The binder covers a patch of strands and adjoining loops on its target, a DUF1508 domain-containing protein, where charged, polar and hydrophobic side chains lie side by side. The binder is a nanobody, with three variable loops called CDR1, CDR2 and CDR3. All structures and outcomes here are computed predictions, untested by experiment.

Target sequence: MSGCYEISKAKDDQFRFVLKAGNGEIILTSELYKAKASAQTGISSVQKNSLDDSKFDRLEAKNGKAYFNLKAANHQIIGTSQMYASVASRDNGIESVKKNGPTENIKDLTHVES

Starting nanobody sequence: EVQLVESGGGLVQAGGSLRLSCAASGSISDFIEIGWYRQAPGKQRVVVASIFRGRPPDYSNSVKGRFTISRDNAKNTVYLQMNSLKPEDTAVYYCWLFLSGGREYWGQGTQVTVSS

Co-folded model of the target and the binder:
Amino acid sequence: MSGCYEISKAKDDQFRFVLKAGNGEIILTSELYKAKASAQTGISSVQKNSLDDSKFDRLEAKNGKAYFNLKAANHQIIGTSQMYASVASRDNGIESVKKNGPTENIKDLTHVES
Amino acid sequence: EVQLVESGGGLVQAGGSLRLSCAASGSISDFIEIGWYRQAPGKQRVVVASIFRGRPPDYSNSVKGRFTISRDNAKNTVYLQMNSLKPEDTAVYYCWLFLSGGREYWGQGTQVTVSS
């Protein structure tokens, strides 16, 4: 199975999306958007930027675990990874986003209470 | 900037219960991971319970079945219900949040002391 975006409604009538790998694991989580259209544009931005290695910021959290951000061309963060126990696992996560990011499979959950 | 305010710690007899709260000053609805950690005297800070978005809560073996992590999105608050407390649960308990954009916050900690 290929990856899938899920767009959903968050608290305060805001929107977010996640990118899931084929196994259903969330590999990228967006910021909150005030409008659904903005979240949809965010998905388009991940689809375009996920293939470009230079758009991935490789980071370490204060708890010592690794993570990454995916950036748009203007350097704004368009998605944040889960936490990984190692740099190797984090780098595998980046490859997963590169593989799954181009998917056009989008599931709209905005009519389901979260 | 999110600030975390912890409460609910204190002195309790073995077998008792406490409920810890961690109130966030801003929205936590974009959380990636929420957790409670503890640090016993002379020990490293270790995870007690966590919630990763899209998965059921996870617990360390030492607290499984006795502790329950939960959250109230309307109040931007994370809870740790601690039942059947034992003296070995004595520690400083810390709330930890990881939000989208790489935003990470720790609480100041709240002391839990379980007497025999």

Residues are numbered sequentially along each chain, not by an antibody scheme. Each trial makes one or more replacements in the template, meaning the best nanobody so far.

## Trial 1: Ser100

How does changing serine 100 to aspartate affect the modelled bound state?

It is destabilised, and the template stays. Ser100, in CDR3, only grazes the target's Thr29, Ser30, Glu31 and Thr80. With aspartate, the nanobody cannot be placed reliably. Repulsion from the negatively charged Glu31 may contribute.

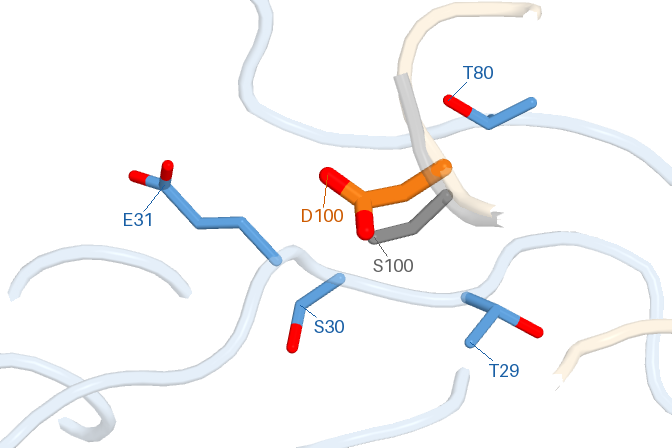
Serine 100 to aspartate, with the old side chain gray, the new one orange, and target residues Thr29, Ser30, Glu31 and Thr80 blue. Here and below, any dashes link polar atoms that lie close in one sampled model; the discussion ignores those that don't recur across predictions.

## Trial 2: Ser27, Ile32 and Phe98

Where does a variant combining serine 27 to asparagine, isoleucine 32 to serine and phenylalanine 98 to leucine stand against the template?

It is predicted to fall far behind, with no dependable pose, and is dropped. In the template's CDR1, Ser27 has no lasting contact, while Ile32 rests on the target's Thr29 and Thr80. Phe98, in CDR3, lies against the target's Tyr67, Thr80 and Met83. Shrinking both hydrophobic side chains probably costs packing, though this trial cannot apportion the blame.

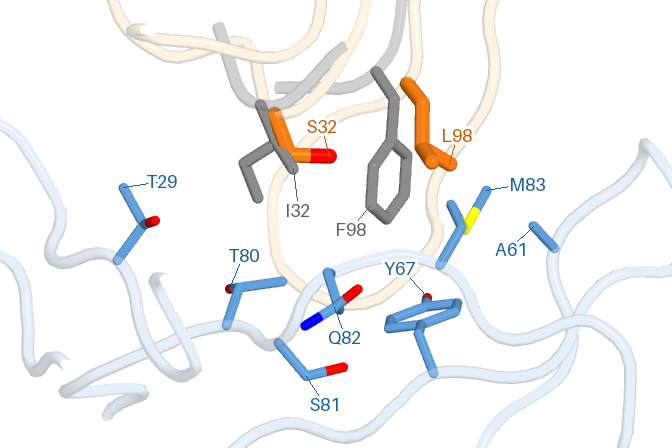
Phenylalanine 98 to leucine and isoleucine 32 to serine, laid onto the earlier pose near target Thr29, Tyr67, Thr80 and Met83.

## Trial 3: Gly101

Which way does the predicted affinity move with glycine 101 to serine?

Sharply downward, so glycine stays. The backbone of this CDR3 residue hydrogen-bonds to the target's Thr80, and with serine the pose becomes uncertain. Glycine fits tight spaces and allows unusual backbone angles, either of which this bond may require.

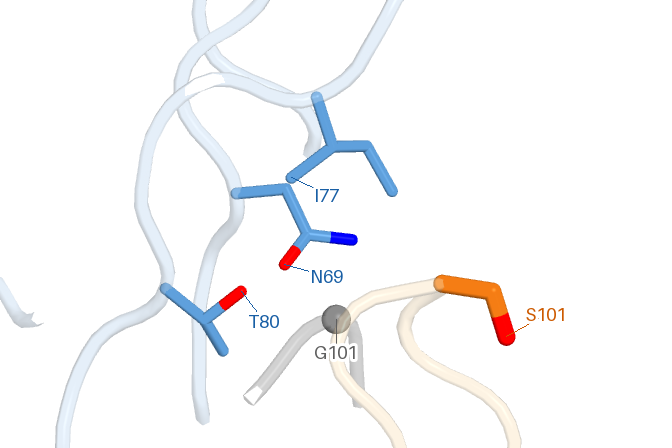
Glycine 101 to serine, near target Asn69, Ile77 and Thr80.

## Trial 4: Ser100

Does serine 100 to arginine make a better or a worse binder?

A worse one, by prediction, and it is not kept. Serine's light touch around the target's Glu31 gives way to an unsettled pose. Since aspartate also loses here, the difficulty may be size, or charge of either sign.

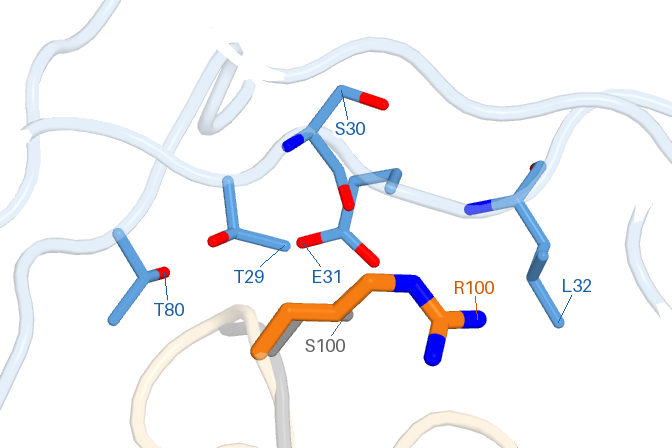
Serine 100 to arginine, beside target Thr29, Ser30, Glu31, Leu32 and Thr80.

## Trial 5: Arg53

What does arginine 53 to glutamine do to the computed bound state?

It stabilises it, and this variant becomes the template. Arg53, in CDR2, lies against the target's Arg16, bringing positive charges together. Neutral Gln53 instead hydrogen-bonds to the target's Arg16 and Thr29 and rests on its Ile26. Trading repulsion for hydrogen bonds plausibly outweighs the loss of a backbone bond from the binder's Ser29 to Arg16.

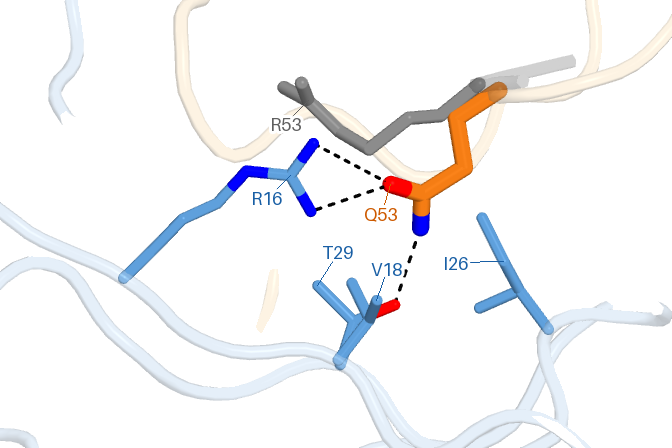
Arginine 53 to glutamine, among target Arg16, Val18, Ile26 and Thr29.

## Trial 6: Phe98

Where does phenylalanine 98 to leucine, on its own, stand relative to the template?

Far behind in predicted binding, so Phe98 remains. Its ring sits against the target's Tyr67, Thr80 and Met83, whereas leucine yields no trustworthy placement. Hydrophobicity alone seems insufficient, and the site probably suits a broad, flat ring. This replacement could account for much of the loss in trial 2.

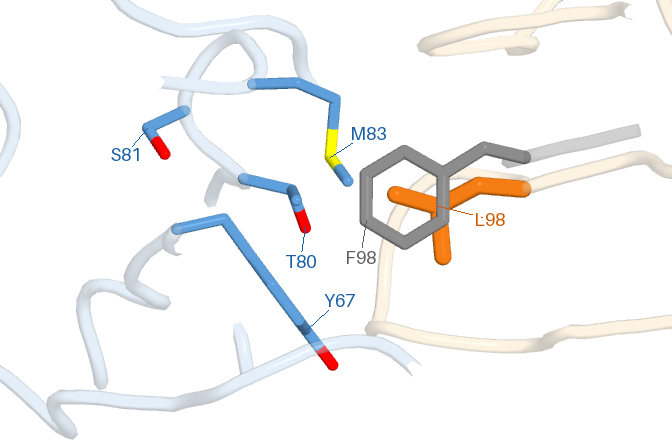
Phenylalanine 98 to leucine, by target Tyr67, Thr80, Ser81 and Met83.

## Trial 7: Gly101

In which direction does glycine 101 to leucine shift the expected affinity?

Steeply down, and the template is unchanged. Glycine's backbone bonds to the target's Thr80, but the leucine variant has no reliable pose. A small polar side chain and a larger hydrophobic one both fare badly, suggesting that this position is best without one.

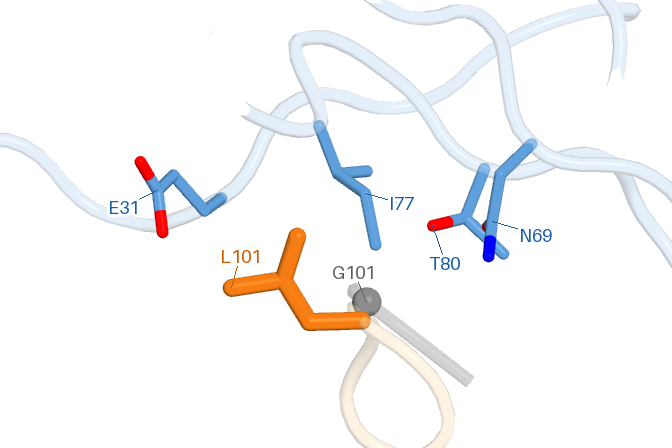
Glycine 101 to leucine, near target Glu31, Asn69, Ile77 and Thr80.

## Trial 8: Glu104

Is the binder better or worse for changing glutamate 104 to threonine?

It is predicted to be much worse, so glutamate stays. Glu104, in CDR3, lies along the target's Ala61 and Lys62 and hydrogen-bonds to the backbone of Lys62. Threonine leaves the pose in doubt, perhaps because it is too short to reach that loop.

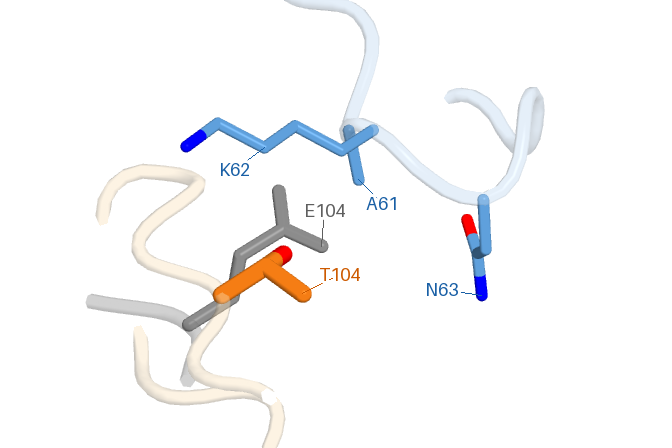
Glutamate 104 to threonine, laid onto the earlier pose beside target Ala61, Lys62 and Asn63.

## Trial 9: Glu104

How does the modelled bound state respond to glutamate 104 to isoleucine?

It is strongly destabilised, and the replacement is discarded. No convincing pose emerges, and isoleucine's side chain cannot reproduce the hydrogen bond to the backbone of the target's Lys62. Together with threonine, this suggests that glutamate's reach and charged tip matter.

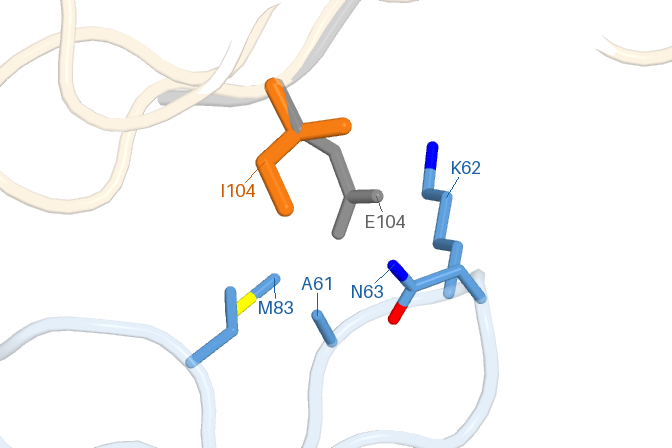
Glutamate 104 to isoleucine, laid onto the earlier pose near target Ala61, Lys62, Asn63 and Met83.

## Trial 10: Phe52

Does phenylalanine 52 to arginine put the design ahead of the template or behind it?

Far ahead in predicted binding, making it the new template. Phe52, in CDR2, touches the target's Gln82 in the starting design but has no steady contact once Gln53 is present. Arg52 hydrogen-bonds to Gln82, whose amide plausibly suits a long polar partner.

Elsewhere, the binder's Ile32 settles against Gln82, and its Glu104 bonds to the backbone of the target's Asn63. Its Gln53 loses touch with the target's Ile26 and Thr29, so the gain may reflect a wider adjustment of the interface.

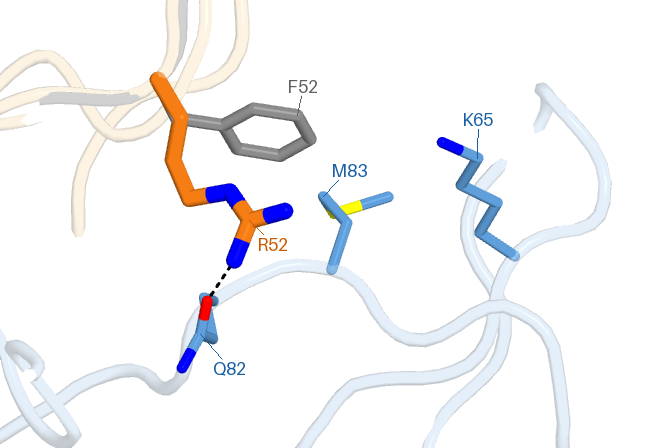
Phenylalanine 52 to arginine, near target Lys65, Gln82 and Met83.

## Trial 11: Ser29, Gln53 and Ser100

Which way does the computed affinity go with serine 29 to aspartate, glutamine 53 to arginine and serine 100 to threonine together?

Upward, and all three enter the template. In CDR1, Ser29 only brushes the target. Asp29 fits against the target's Ala10 and Lys11, hydrogen-bonds to the backbone of Lys11, and holds the target's Arg16 through a salt bridge and a bond from its own backbone. The restored Arg53 gives up glutamine's hydrogen bond and lies against the target's Arg16 and Ile26. Thr100 trades serine's bond to the backbone of target Ser30 for packing against Thr29 and Glu31.

The nanobody's framework residues Asn73 and Asn76 also gain bonds to Lys11, while its Phe98 exchanges target Thr80 for Ala61. Asp29 may offset the repulsion between Arg53 and Arg16, but no single replacement can be credited.

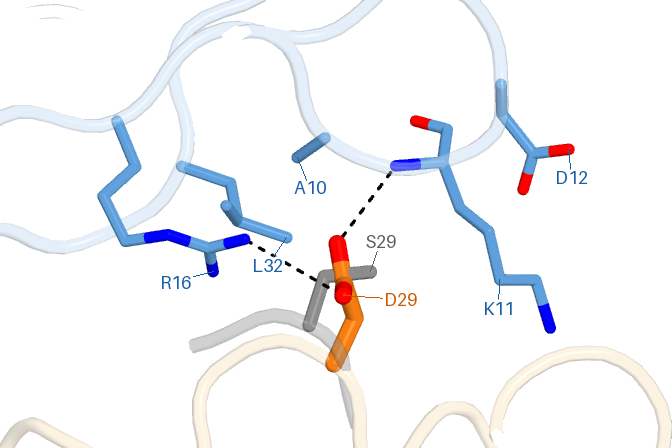
Serine 29 to aspartate, among target Ala10, Lys11, Asp12, Arg16 and Leu32.

## Trial 12: Asp29

Does aspartate 29 to tyrosine give a stronger or a weaker binder in the model?

A much weaker one, so Asp29 stays. Tyrosine hydrogen-bonds to the target's Ser8 and Ser114 and spreads over its Lys9, Ala10, Arg16 and Leu32. However, the salt bridge disappears, as do the bonds to target Lys11 from binder positions 29, 73 and 76. Broader contact apparently cannot make up for that polar network.

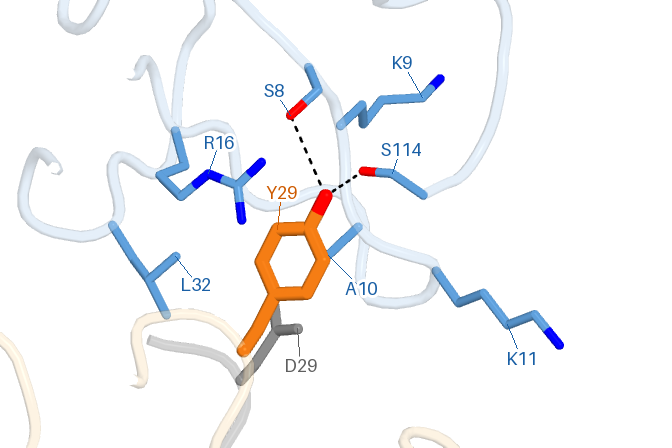
Aspartate 29 to tyrosine, near target Ser8, Lys11, Arg16, Leu32 and Ser114.

## Trial 13: Gly102

What is the impact of glycine 102 to serine on the predicted bound state?

It is greatly destabilised, and glycine is retained. Gly102, in CDR3, skims the target's Tyr67, Asn69 and Thr80. Serine adds hydrogen bonds to Tyr67 and Asn69, and the binder's Ile32 reaches target Met83, yet its Asp29 loses the salt bridge to target Arg16. The local contacts do not explain so large a loss; loop strain or the missing bridge might.

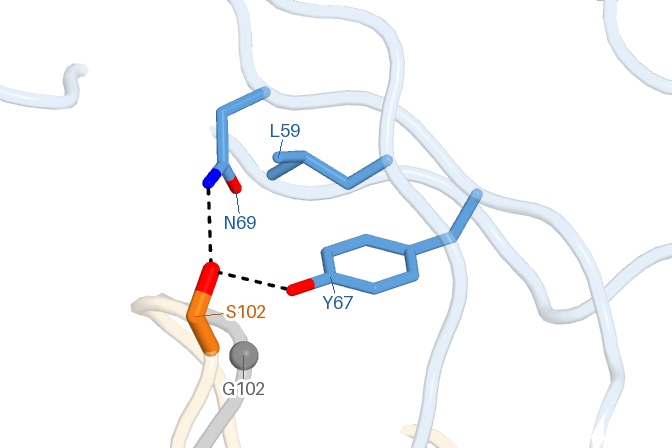
Glycine 102 to serine, beside target Leu59, Tyr67 and Asn69.

## Trial 14: Asp29, Arg53 and Thr100

How does a variant with aspartate 29 to serine, arginine 53 to isoleucine and threonine 100 to serine compare with the template?

It trails in predicted binding and is set aside. Ser29 rests on the target's Leu32 without aspartate's bonds to Lys11 and Arg16. Ile53 keeps only target Ile26, and Ser100 makes just glancing contact. The binder's Ile32, Glu33 and Asn73 also lose their links to the target's Gln82, Lys65 and Lys11, respectively. These losses seem to outweigh any relief from charge repulsion.

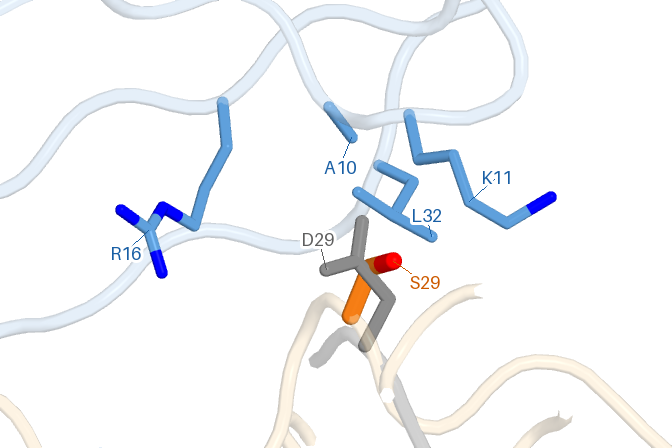
Aspartate 29 to serine, by target Ala10, Lys11, Arg16 and Leu32.

## Trial 15: Phe98

Where does the expected affinity head with phenylalanine 98 to glutamate?

Far downward, and the template holds. Phe98 nestles among the target's Ala61, Tyr67 and Met83. Glu98 forms a salt bridge with the target's Arg16, but in a different binding pose. The largely hydrophobic original site probably cannot accommodate a charge in place of the ring.

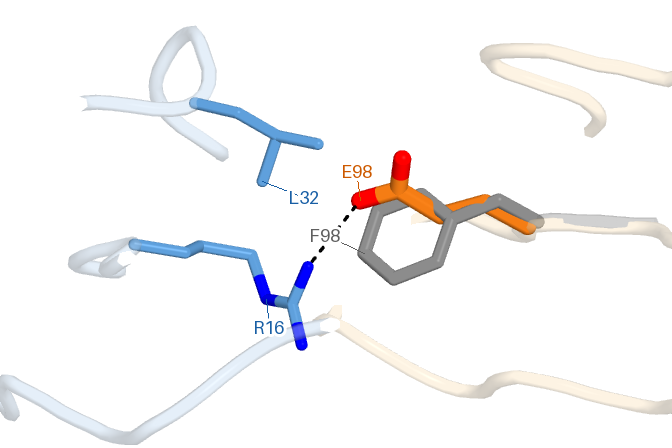
Phenylalanine 98 to glutamate, with the old binder laid onto the new pose near target Arg16 and Leu32.

## Trial 16: Trp96

Does tryptophan 96 to asparagine improve or worsen the binder?

Neither: predicted binding is comparable, and the template keeps Trp96. This CDR3 ring leans on the target's Asn63 and Met83, whereas asparagine hydrogen-bonds to Asn63. The binder's Tyr37 switches from bonding with Asn63 to packing against it, and its Ile32 and Glu33 gain packing with target Met83 and Lys65, respectively. These adjustments may compensate for the missing ring.

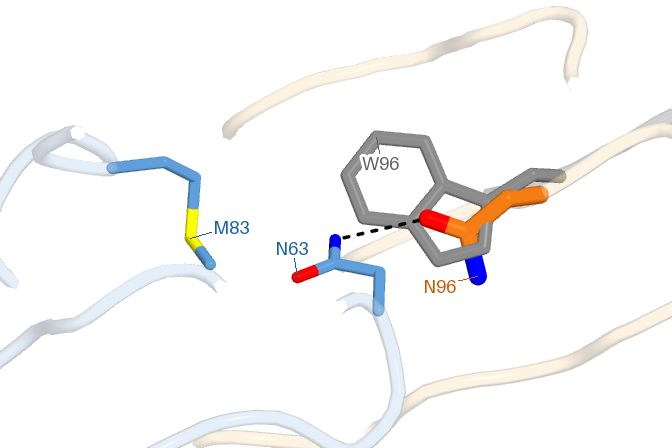
Tryptophan 96 to asparagine, next to target Asn63 and Met83.

## Trial 17: Arg53

How does arginine 53 to isoleucine alone affect the computed bound state?

It is destabilised, so Arg53 stays. Isoleucine keeps the contact with the target's Ile26 but not with its Arg16, and the binder's Asp29 loses its salt bridge to Arg16. Removing the positive charge is evidently not enough. Glutamine's earlier advantage may depend on its hydrogen bonds, or on a template lacking Asp29.

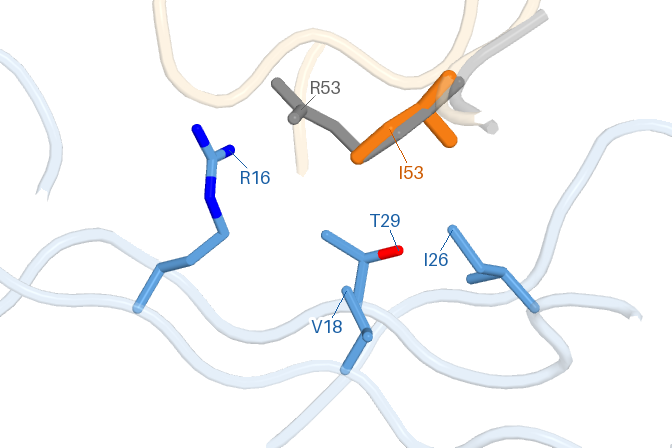
Arginine 53 to isoleucine, among target Arg16, Val18, Ile26 and Thr29.

## Trial 18: Asp30

Is the nanobody a better or a worse binder with aspartate 30 to methionine?

It is predicted to be about the same, and Asp30 is retained. Either side chain at this CDR1 position rests on the target's Leu32. The binder's Thr100 gains a hydrogen bond and its Arg103 a salt bridge, both with target Glu31, without a clear net benefit.

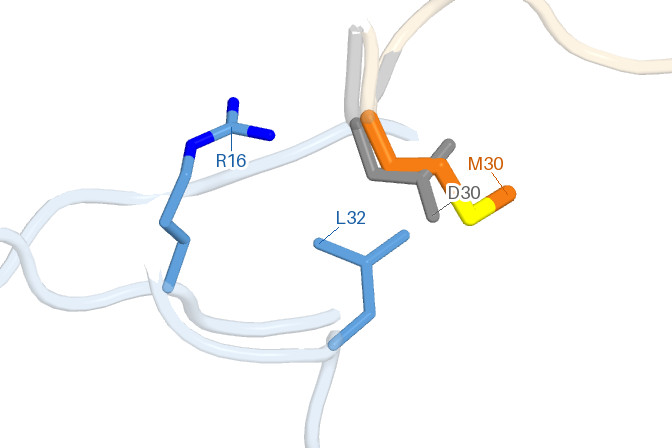
Aspartate 30 to methionine, near target Arg16 and Leu32.

## The resulting design

The best design is the template from trial 11, predicted to bind far better than the start. It carries serine 29 to aspartate, phenylalanine 52 to arginine and serine 100 to threonine, with position 53 back at its original arginine.

Final nanobody sequence: EVQLVESGGGLVQAGGSLRLSCAASGSIDDFIEIGWYRQAPGKQRVVVASIRRGRPPDYSNSVKGRFTISRDNAKNTVYLQMNSLKPEDTAVYYCWLFLTGGREYWGQGTQVTVSS

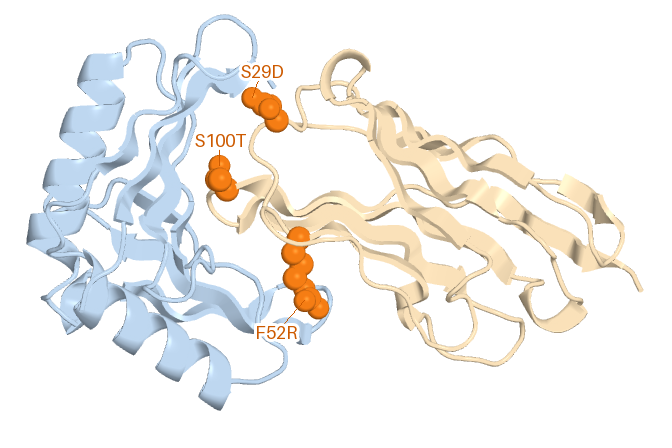
The whole final complex, with the target pale blue, the binder pale orange and side chains that differ from the start as orange spheres.

## What does this target want from a binder?

In CDR3, the predictions favor the aromatic Phe98 against the target's Ala61, Tyr67 and Met83, and the long, acidic Glu104 reaching the backbone of its Lys62 and Asn63. They favor glycine at binder positions 101 and 102, and a small, neutral threonine or serine at 100.

In CDR1, they favor Asp29 facing the target's Lys11 and Arg16, supported by framework Asn73 and Asn76. The binder's Ile32 supplies packing, and its Glu33 and CDR2 Arg55 form salt bridges with target Lys65 and Glu25, though none of these three is tested alone. Arg52 gives the largest predicted gain from a single replacement, although its bond to target Gln82 is not evident in the final complex. Binder position 53 appears to suit a long polar side chain, with the choice depending on its neighbours, while positions 30 and 96 tolerate the replacements tried.

The predictions disfavor adding side chains to the CDR3 glycines, placing a charge at 100, removing the ring at 98, shortening 104, or putting isoleucine at 53. They also disfavor new contacts that come at the expense of the polar network around the target's Lys11 and Arg16.